Case Study: A Nanobody on the Surface of an Actinomycete 2'-5' RNA Ligase

The surface covered by this binder, a nanobody, is a mixed one: greasy and aromatic patches lie beside acidic residues and exposed loop backbone. The target is a 2'-5' RNA ligase from Actinomycetes, and the chain shown may be one domain of it. Computation, not laboratory measurement, supplied every structure and every verdict on binding in this document.

Target sequence: MEPTQTALIVPIPEAEEAVGRFRASLDRAAGWGVPAHVTVLYPFLPPQQIDEQVLAVLHQTIAGIPRFDVTLTHVGWFGDTVVWLAPQPDRPFRELTTAVWRQFPEAPPYAGAHSDVVPHLTIGHDAAKPMLRHAAKTVAAHLPIRTAVDRVRLIAGTPDISPWGKLCEIPLGATPQAPAGTGFEAATA
Starting binder sequence: QVQLVESGGGLVQAGGSLRLACIASGRPVSDYLMAWFRQAPGKEREFVAAITPKTGTTYYGESVKGRFTISRDNAKNTVYLQMNRLKPEDTAVYFCAAQGPFFYFIRSEKLMNFWGQGTQVTVSS

Here is the predicted structure of the unmutated complex.
Amino acid sequence: MEPTQTALIVPIPEAEEAVGRFRASLDRAAGWGVPAHVTVLYPFLPPQQIDEQVLAVLHQTIAGIPRFDVTLTHVGWFGDTVVWLAPQPDRPFRELTTAVWRQFPEAPPYAGAHSDVVPHLTIGHDAAKPMLRHAAKTVAAHLPIRTAVDRVRLIAGTPDISPWGKLCEIPLGATPQAPAGTGFEAATA
Amino acid sequence: QVQLVESGGGLVQAGGSLRLACIASGRPVSDYLMAWFRQAPGKEREFVAAITPKTGTTYYGESVKGRFTISRDNAKNTVYLQMNRLKPEDTAVYFCAAQGPFFYFIRSEKLMNFWGQGTQVTVSS
């Protein structure tokens, strides 16, 4: 089946031990092969519109945001229907979403359905409330979960149940802790 | 790809009832969040009801809550909208819609991936 949609995500493999079995039954994206992740922007451009120039703009845009550490610190909810893990700090994810959206205004986050986009890692969103509460309690025992974010993954698929695949990975910019102007420093101290 | 066809619309007197059906083909309805939206002439599409894929949890727009019931029959691959105590304000084209797995906000028409052609409901006073 030819892909019709794309998304930009940040995979968080360190979360898989805590959330994976719950996502498998409670988050339909897991059945499509989408790993535990924070969404940067969905839906992004149709795959047919992603040419060499779009990829170049994406790479330049994402390289403008330094790679960063994040900790998943607590459980959050959208209403009583979506349970997720909160990244802290969440500002770099918001900056990624905003930076991409500014370059591609035709692809607003969630097709423009929302005015506030809260970065999150979904545990589940299609289950009875007691099942979601059980998942929340069990996953909370694994917190905090530390990870380093150094890339964004562009994925493609269909809104039907089918595997979503990686198109590419796009690195973030250099770490902000790198010593200025040197690969090694003469011992001046 | 799922395809959706609505039926059961028509003319009904105020206070009456209708049942709409949304017959799906290509994929099981249980793979999707299934929803009904409606659009009156000159108005934006309005959320009516939704049913979630696994648990069958239902959600309703405020203007129809208590009067309308969404249900699903997986054996017939069909979603129903039972409309009771109909009012002239319920006059609209009713659309069946399906949302794939990237959904976080079940009431938004902008996040529906598949749509039926619609069926007209007219409620006379």

Binder residues are numbered sequentially along the chain shown, not by an antibody scheme. In the starting model, the binder's third loop (CDR3) did most of the greasy work. Its P101 lay against the target's R28 and W32, its F102 against V34, Y42 and W164, its F105 against H114, and its L111 against Y110 and A113. Its F114 sat on P159 and D160. The first two loops supplied mostly polar contacts: Y32 hydrogen-bonded to the target's D160, T52 to D126, and K54 to the backbone of S25, while T55 rested on A127. This starting design was the first current lead.

1. Binding to the target after mutation of P to G at position 53, T to D at position 55 and P to F at position 101: reduced, by prediction, relative to the current lead. In the lead, P53 touched the target's R28 and D126, T55 touched A127, and P101 touched R28 and W32. The model gave no trustworthy placement for the variant, so its new contacts cannot be read. The large ring at 101, where a compact proline had been, may have been hard to accommodate, but the three mutations were not separated. The lead was kept.

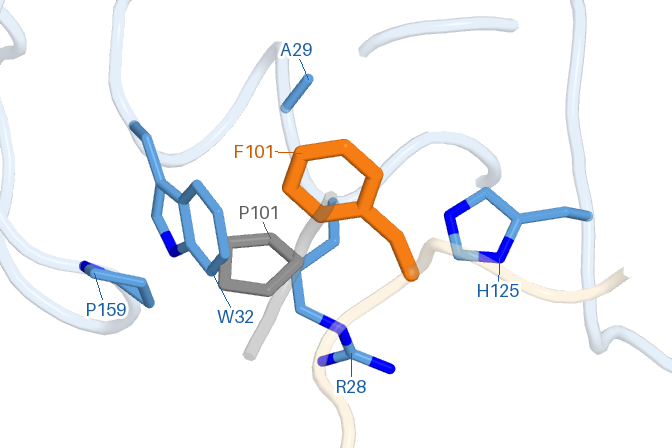
P to F at position 101 of the binder, with the old side chain in gray, the new one in orange and target residues including R28, W32 and P159 in blue. Only one of the repeated predictions is pictured each time, with dashes for its possible hydrogen bonds; the text follows the consensus of the predictions, so the two can differ.

2. D to W at position 31, K to Q at position 54 and P to Y at position 101, all within the binding region, were predicted to disfavor binding to the target. D31 had hydrogen-bonded to the target's R28 through its backbone and rested on I161. K54 had reached the backbone of S25 and lain along D126, and P101 had covered R28 and W32. Again no reliable pose emerged to show what replaced these contacts. A bulky ring at 101 was again one possible burden, though the other two changes may have contributed. The lead stayed as it was.

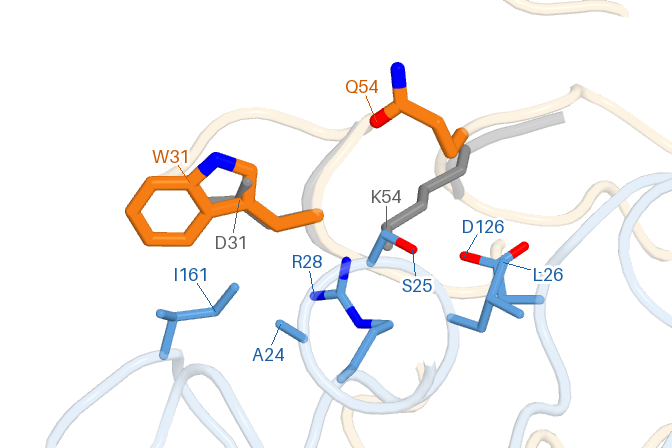
K to Q at position 54 and D to W at position 31, laid onto the earlier design's pose, near the target's S25, R28, D126 and I161.

3. With T to Q at position 55, recognition of the target was predicted to deteriorate. This mutation was made alone, so the loss belongs to it. T55 had packed on the target's A127, next to D126. Glutamine is also polar but longer, and the extra length may have fitted poorly here. With no dependable pose for the variant, that remains a guess. The lead was unchanged.

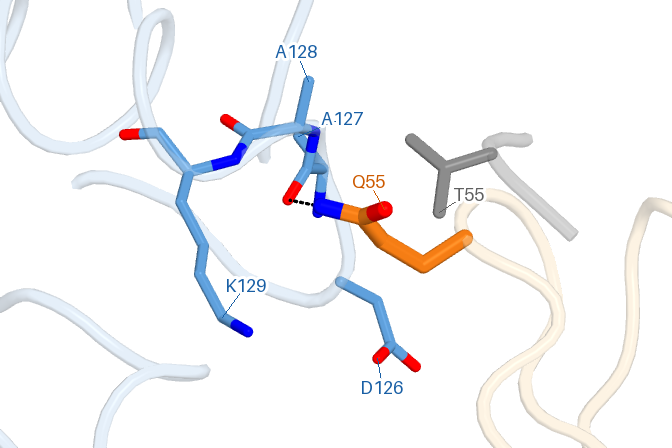
T to Q at position 55 beside the target's D126, A127 and A128.

4. The variant with P to G at position 101 was predicted to engage the target more strongly than the current lead did. The proline's contacts with the target's R28 and W32 disappeared. In their place, the backbone of G101 hydrogen-bonded to R28 and to the backbone of P159. Nearby, L111 gained contact with A111, while P53 lost D126, F102 lost Y42 and Y104 lost V82. Glycine has no side chain to get in the way, which may have let the two backbones meet. This single mutation was carried forward, and the design became the current lead.

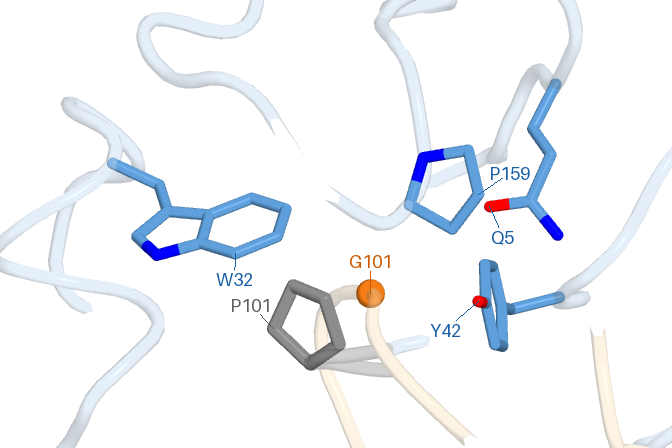
P to G at position 101, with the old binder laid onto the new pose, near the target's W32, Y42 and P159.

5. Binding to the target after K to N at position 54: essentially unchanged, by prediction. The lysine had hydrogen-bonded through its side chain to the backbone of the target's S25, and through its own backbone to D126. Asparagine kept the backbone bond, gave up S25, and instead bonded through its side chain to the backbone of D126, against which it also packed. One polar contact was exchanged for another, which may be why the balance hardly moved. The mutation was not carried forward.

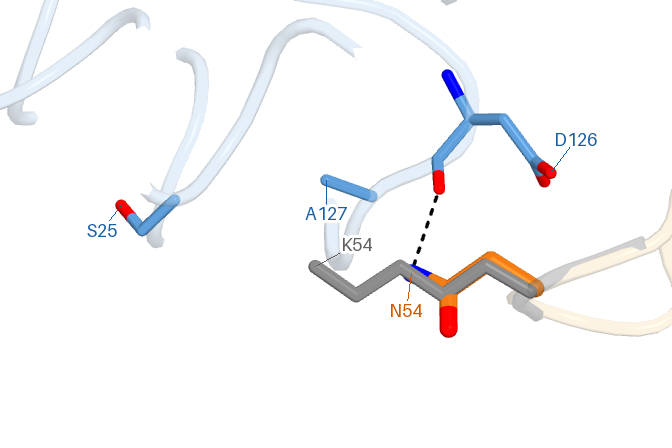
K to N at position 54 beside the target's S25, D126 and A127.

6. G to I at position 100, within the binding region, was predicted to disfavor binding to the target, and by a large margin. G100 had made only slight contact with the target's R28 and P159. The variant yielded no pose firm enough to interpret. Since nothing else was changed, the mutation itself was responsible in the model. The likely reason is size: isoleucine puts a branched side chain where there had been none. The lead was retained.

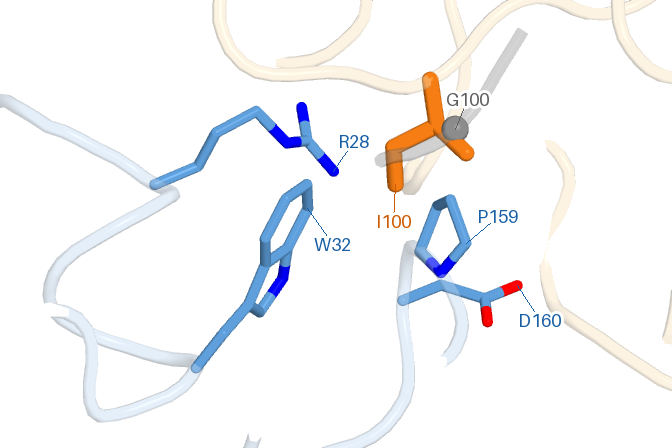
G to I at position 100 near the target's R28, W32, P159 and D160.

7. With F to P at position 102 and F to G at position 105, recognition of the target was predicted to improve greatly. F102 had rested on the target's V34 and W164; P102 touched both and also reached A29 and W32. F105 had packed on Y110 and H114, and G105 made no lasting contact. Elsewhere, R27 formed a salt bridge with D160, and F103 moved onto A7 while leaving T39 and Y110. L111 lost A113. A compact, greasy proline may have suited the hydrophobic patch, but the two mutations were never tested apart. Both were carried forward in the new current lead.

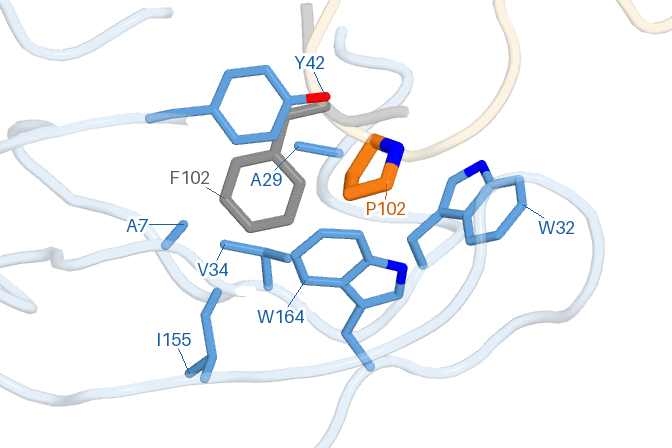
F to P at position 102 among the target's A29, W32, V34 and W164.

8. The variant with Y to F at position 32, G to V at position 100 and F to M at position 114 was predicted to engage the target far less strongly than the current lead did. Y32 had hydrogen-bonded to the target's D160; F32 only grazed R28. V100 packed on P159, but M114 lost the hold that F114 had on P159 and D160. R27 lost its salt bridge with D160, G101 its backbone bond with P159, and F103 its contact with V34. A new backbone bond from Q99 to R28 did not compensate. Phenylalanine lacks tyrosine's hydroxyl, which accounts for the missing bond at 32, though not necessarily for the whole decline. The lead stood.

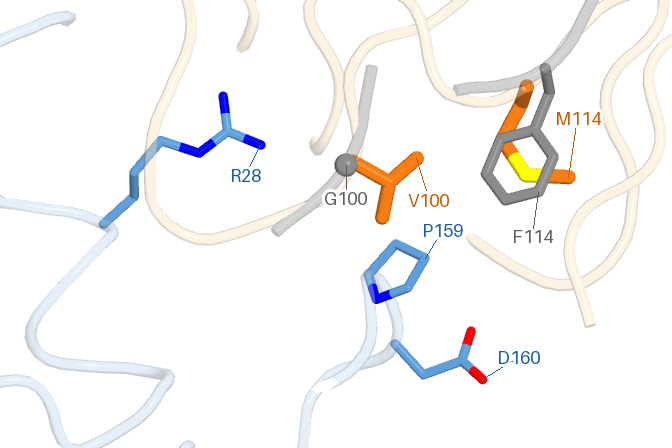
G to V at position 100 and F to M at position 114 near the target's R28, P159 and D160.

9. Binding to the target after T to R at position 55, P to V at position 102 and K to Y at position 110: greatly reduced, by prediction. In the lead, T55 hydrogen-bonded to the target's D126 through both backbone and side chain and packed on A127. P102 covered A29, W32, V34 and W164, and K110 lay on A111. The variant's pose was too uncertain to show which of these contacts failed, so the contacts do not explain the result. The lead was not replaced.

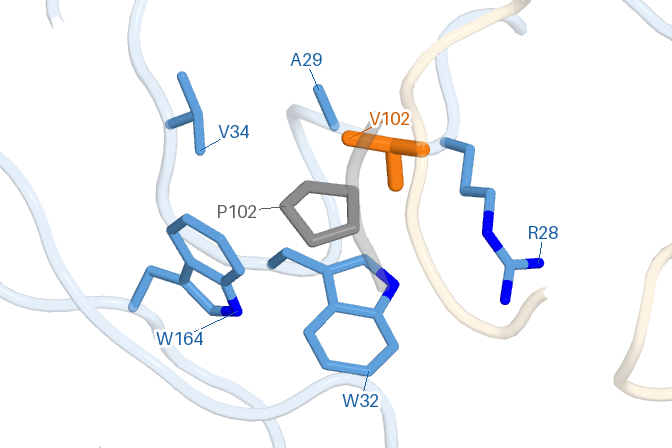
P to V at position 102, laid onto the earlier design's pose, near the target's A29, W32, V34 and W164.

10. G to T at position 101 and F to Y at position 114, within the binding region, were predicted to disfavor binding to the target strongly. T101 kept the backbone bond to the target's R28 and gained a hydrogen bond and packing with Y42, but lost the backbone pairing with P159. Y114 still packed on P159 and now hydrogen-bonded to D160. D31 gained I161, Y59 gained T81, and the backbone of Q99 gained R28. Against this, T55 lost both hydrogen bonds to D126, and P102 lost V34. The added side chain at 101 may have disturbed the loop's backbone contact, but the pair was not separated. The lead remained.

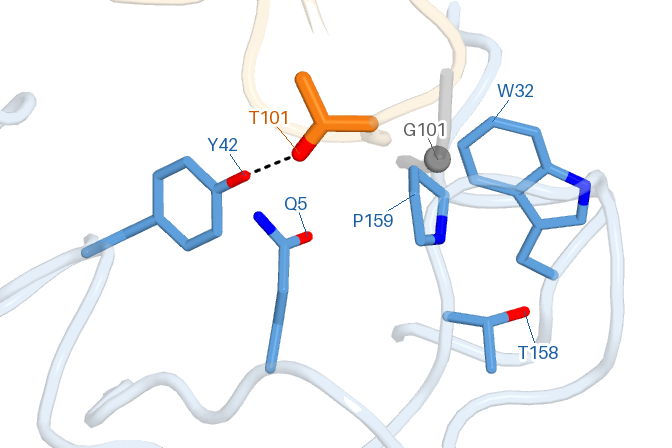
G to T at position 101 near the target's W32, Y42, T158 and P159.

11. With K to N at position 54, Q to E at position 99 and I to S at position 106, recognition of the target was predicted to improve. N54 again exchanged S25 for the backbone of the target's D126 and packed on that residue. E99, like Q99, made no steady contact, and S106 merely brushed H114. Q1 gained a backbone bond to D160, and Y104 gained a hydrogen bond and packing with D126 in place of its bond to H125. R27 lost its salt bridge with D160, and F103 lost A7. The firmer polar grip on D126 may have helped. K to N had been neutral alone in an earlier lead, so the gain cannot be assigned to it. All three were carried forward in the new current lead.

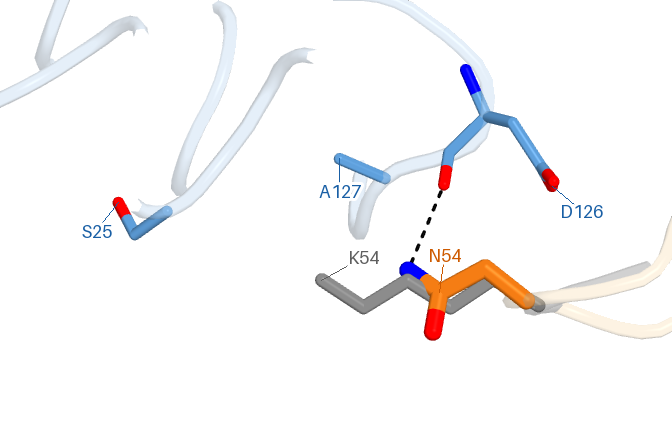
K to N at position 54, in the design that also carried changes at 99 and 106, beside the target's S25, D126 and A127.

12. The variant with G to F at position 100 and Y to W at position 104 was predicted to engage the target far less strongly than the current lead did. F100 gained packing on the target's W32, P159 and D160. W104 still packed on H125 and D126 but lost R28 and the hydrogen bond to D126. F103 gained A7, while Q1 and R27 lost their bonds to D160, and G101 lost its backbone bond to R28. The bulk at 100 may have displaced its polar neighbors, although the change at 104 could have contributed. The lead was kept.

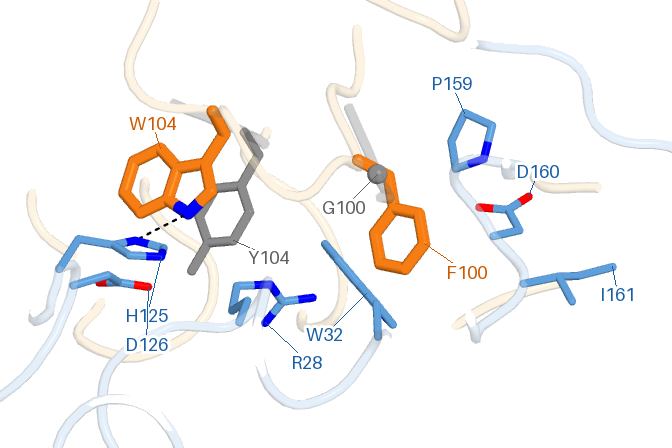
Y to W at position 104 and G to F at position 100 near the target's W32, H125, D126 and P159.

13. Binding to the target after G to D at position 56, F to A at position 103 and F to I at position 114: greatly reduced, by prediction. G56 had only skimmed the target's D126. F103 had filled a greasy site formed by V34, Y42, I155 and W164, and F114 had covered P159 and D160. No settled pose was available for the variant. Alanine is far smaller than phenylalanine and would leave much of that site uncovered, a probable but unisolated cause. The lead held.

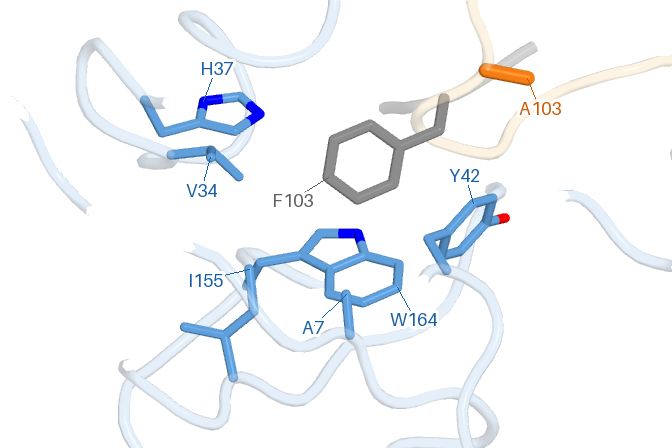
F to A at position 103 among the target's V34, Y42, I155 and W164.

14. T to A at position 55, G to N at position 101 and F to L at position 114, within the binding region, were predicted to disfavor binding to the target strongly. T55 had bonded to the target's D126 and touched A127, G101 had bonded through its backbone to R28 and P159, and F114 had packed on P159 and D160. The variant's pose could not be trusted. Alanine's side chain cannot form the hydrogen bond that threonine's did, which may be part of the loss. The lead was unaltered.

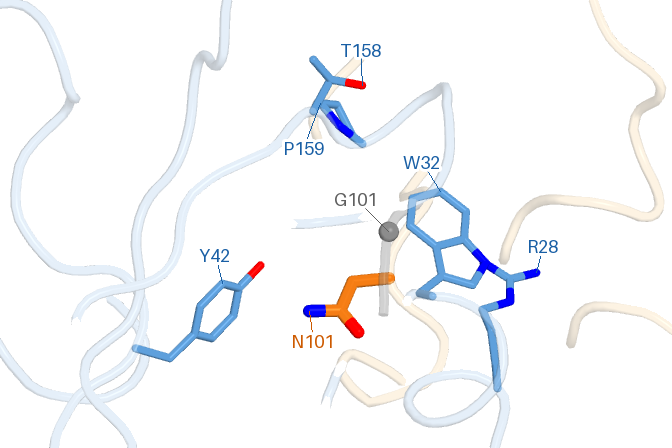
G to N at position 101, laid onto the earlier design's pose, near the target's R28, Y42, T158 and P159.

15. With D to Y at position 31, P to Y at position 53 and S to I at position 108, recognition of the target was predicted to deteriorate greatly. Y31 kept its backbone bond to the target's R28. Y53 gained packing on R28, H125 and D126 and hydrogen bonds to H125 and D126, while I108 lost a slight touch on A113. The binder also shifted as a whole. R27 exchanged its bond to the backbone of D160 for a salt bridge, F103 gained A7 and I9, G101 lost its backbone bond with P159, and Y104 lost R28. The contacts gained and lost do not plainly account for so large a drop. The lead was not displaced.

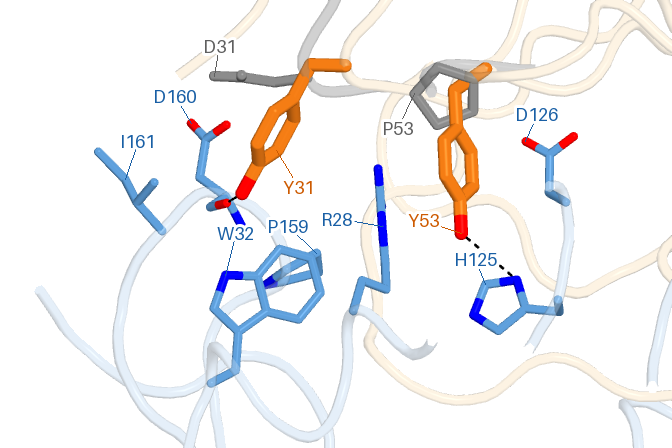
P to Y at position 53 and D to Y at position 31 near the target's R28, H125, D126 and D160.

The best design overall was therefore the lead established in the eleventh paragraph. It carried N54, E99, G101, P102, G105 and S106, and was predicted to bind far better than the starting design.

Final binder sequence: QVQLVESGGGLVQAGGSLRLACIASGRPVSDYLMAWFRQAPGKEREFVAAITPNTGTTYYGESVKGRFTISRDNAKNTVYLQMNRLKPEDTAVYFCAAEGGPFYGSRSEKLMNFWGQGTQVTVSS

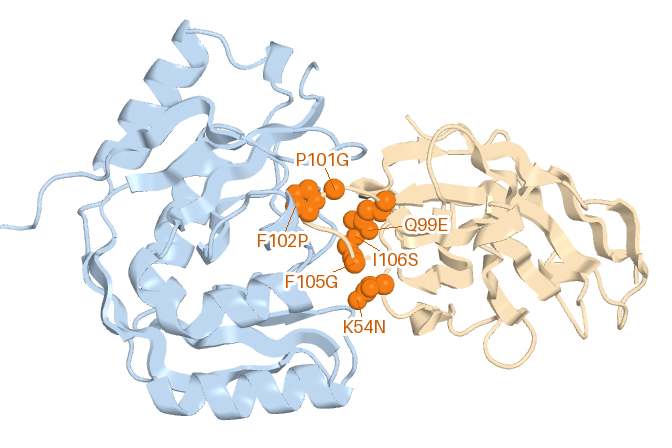
The whole final complex, with the target in pale blue, the binder in pale orange and the side chains that differ from the start as orange spheres.

The predictions favor a binder that meets this target with a slim, close-fitting CDR3 flanked by polar anchors. Glycine at 101 was the clearest gain, since it was tested alone and brought backbone bonds to the target's R28 and P159; larger residues there appeared only in losing combinations. Position 100 also favored glycine: isoleucine alone was costly, and valine and phenylalanine fell in company. Proline at 102 suited the patch of A29, W32, V34 and W164, although its benefit was never separated from that of glycine at 105. An aromatic residue at 103 seemed well matched to V34, Y42, I155 and W164. Phenylalanine at 114 looked worth keeping over P159 and D160, but its replacements were all tested alongside other changes.

Around D126, the predictions favored threonine at 55, a small side chain that can hydrogen-bond. Glutamine there lost on its own, and aspartate, arginine and alanine lost in combinations. Position 54 was more tolerant, with lysine and asparagine roughly equal when compared directly. Tyrosine at 32, through its bond to D160, and tyrosine at 104, through its bond to D126, also merited caution before any change. Above all, the predictions advise against adding bulk at 100 or 101, and against counting new contacts as gains when the backbone bonds to R28 and P159 are lost.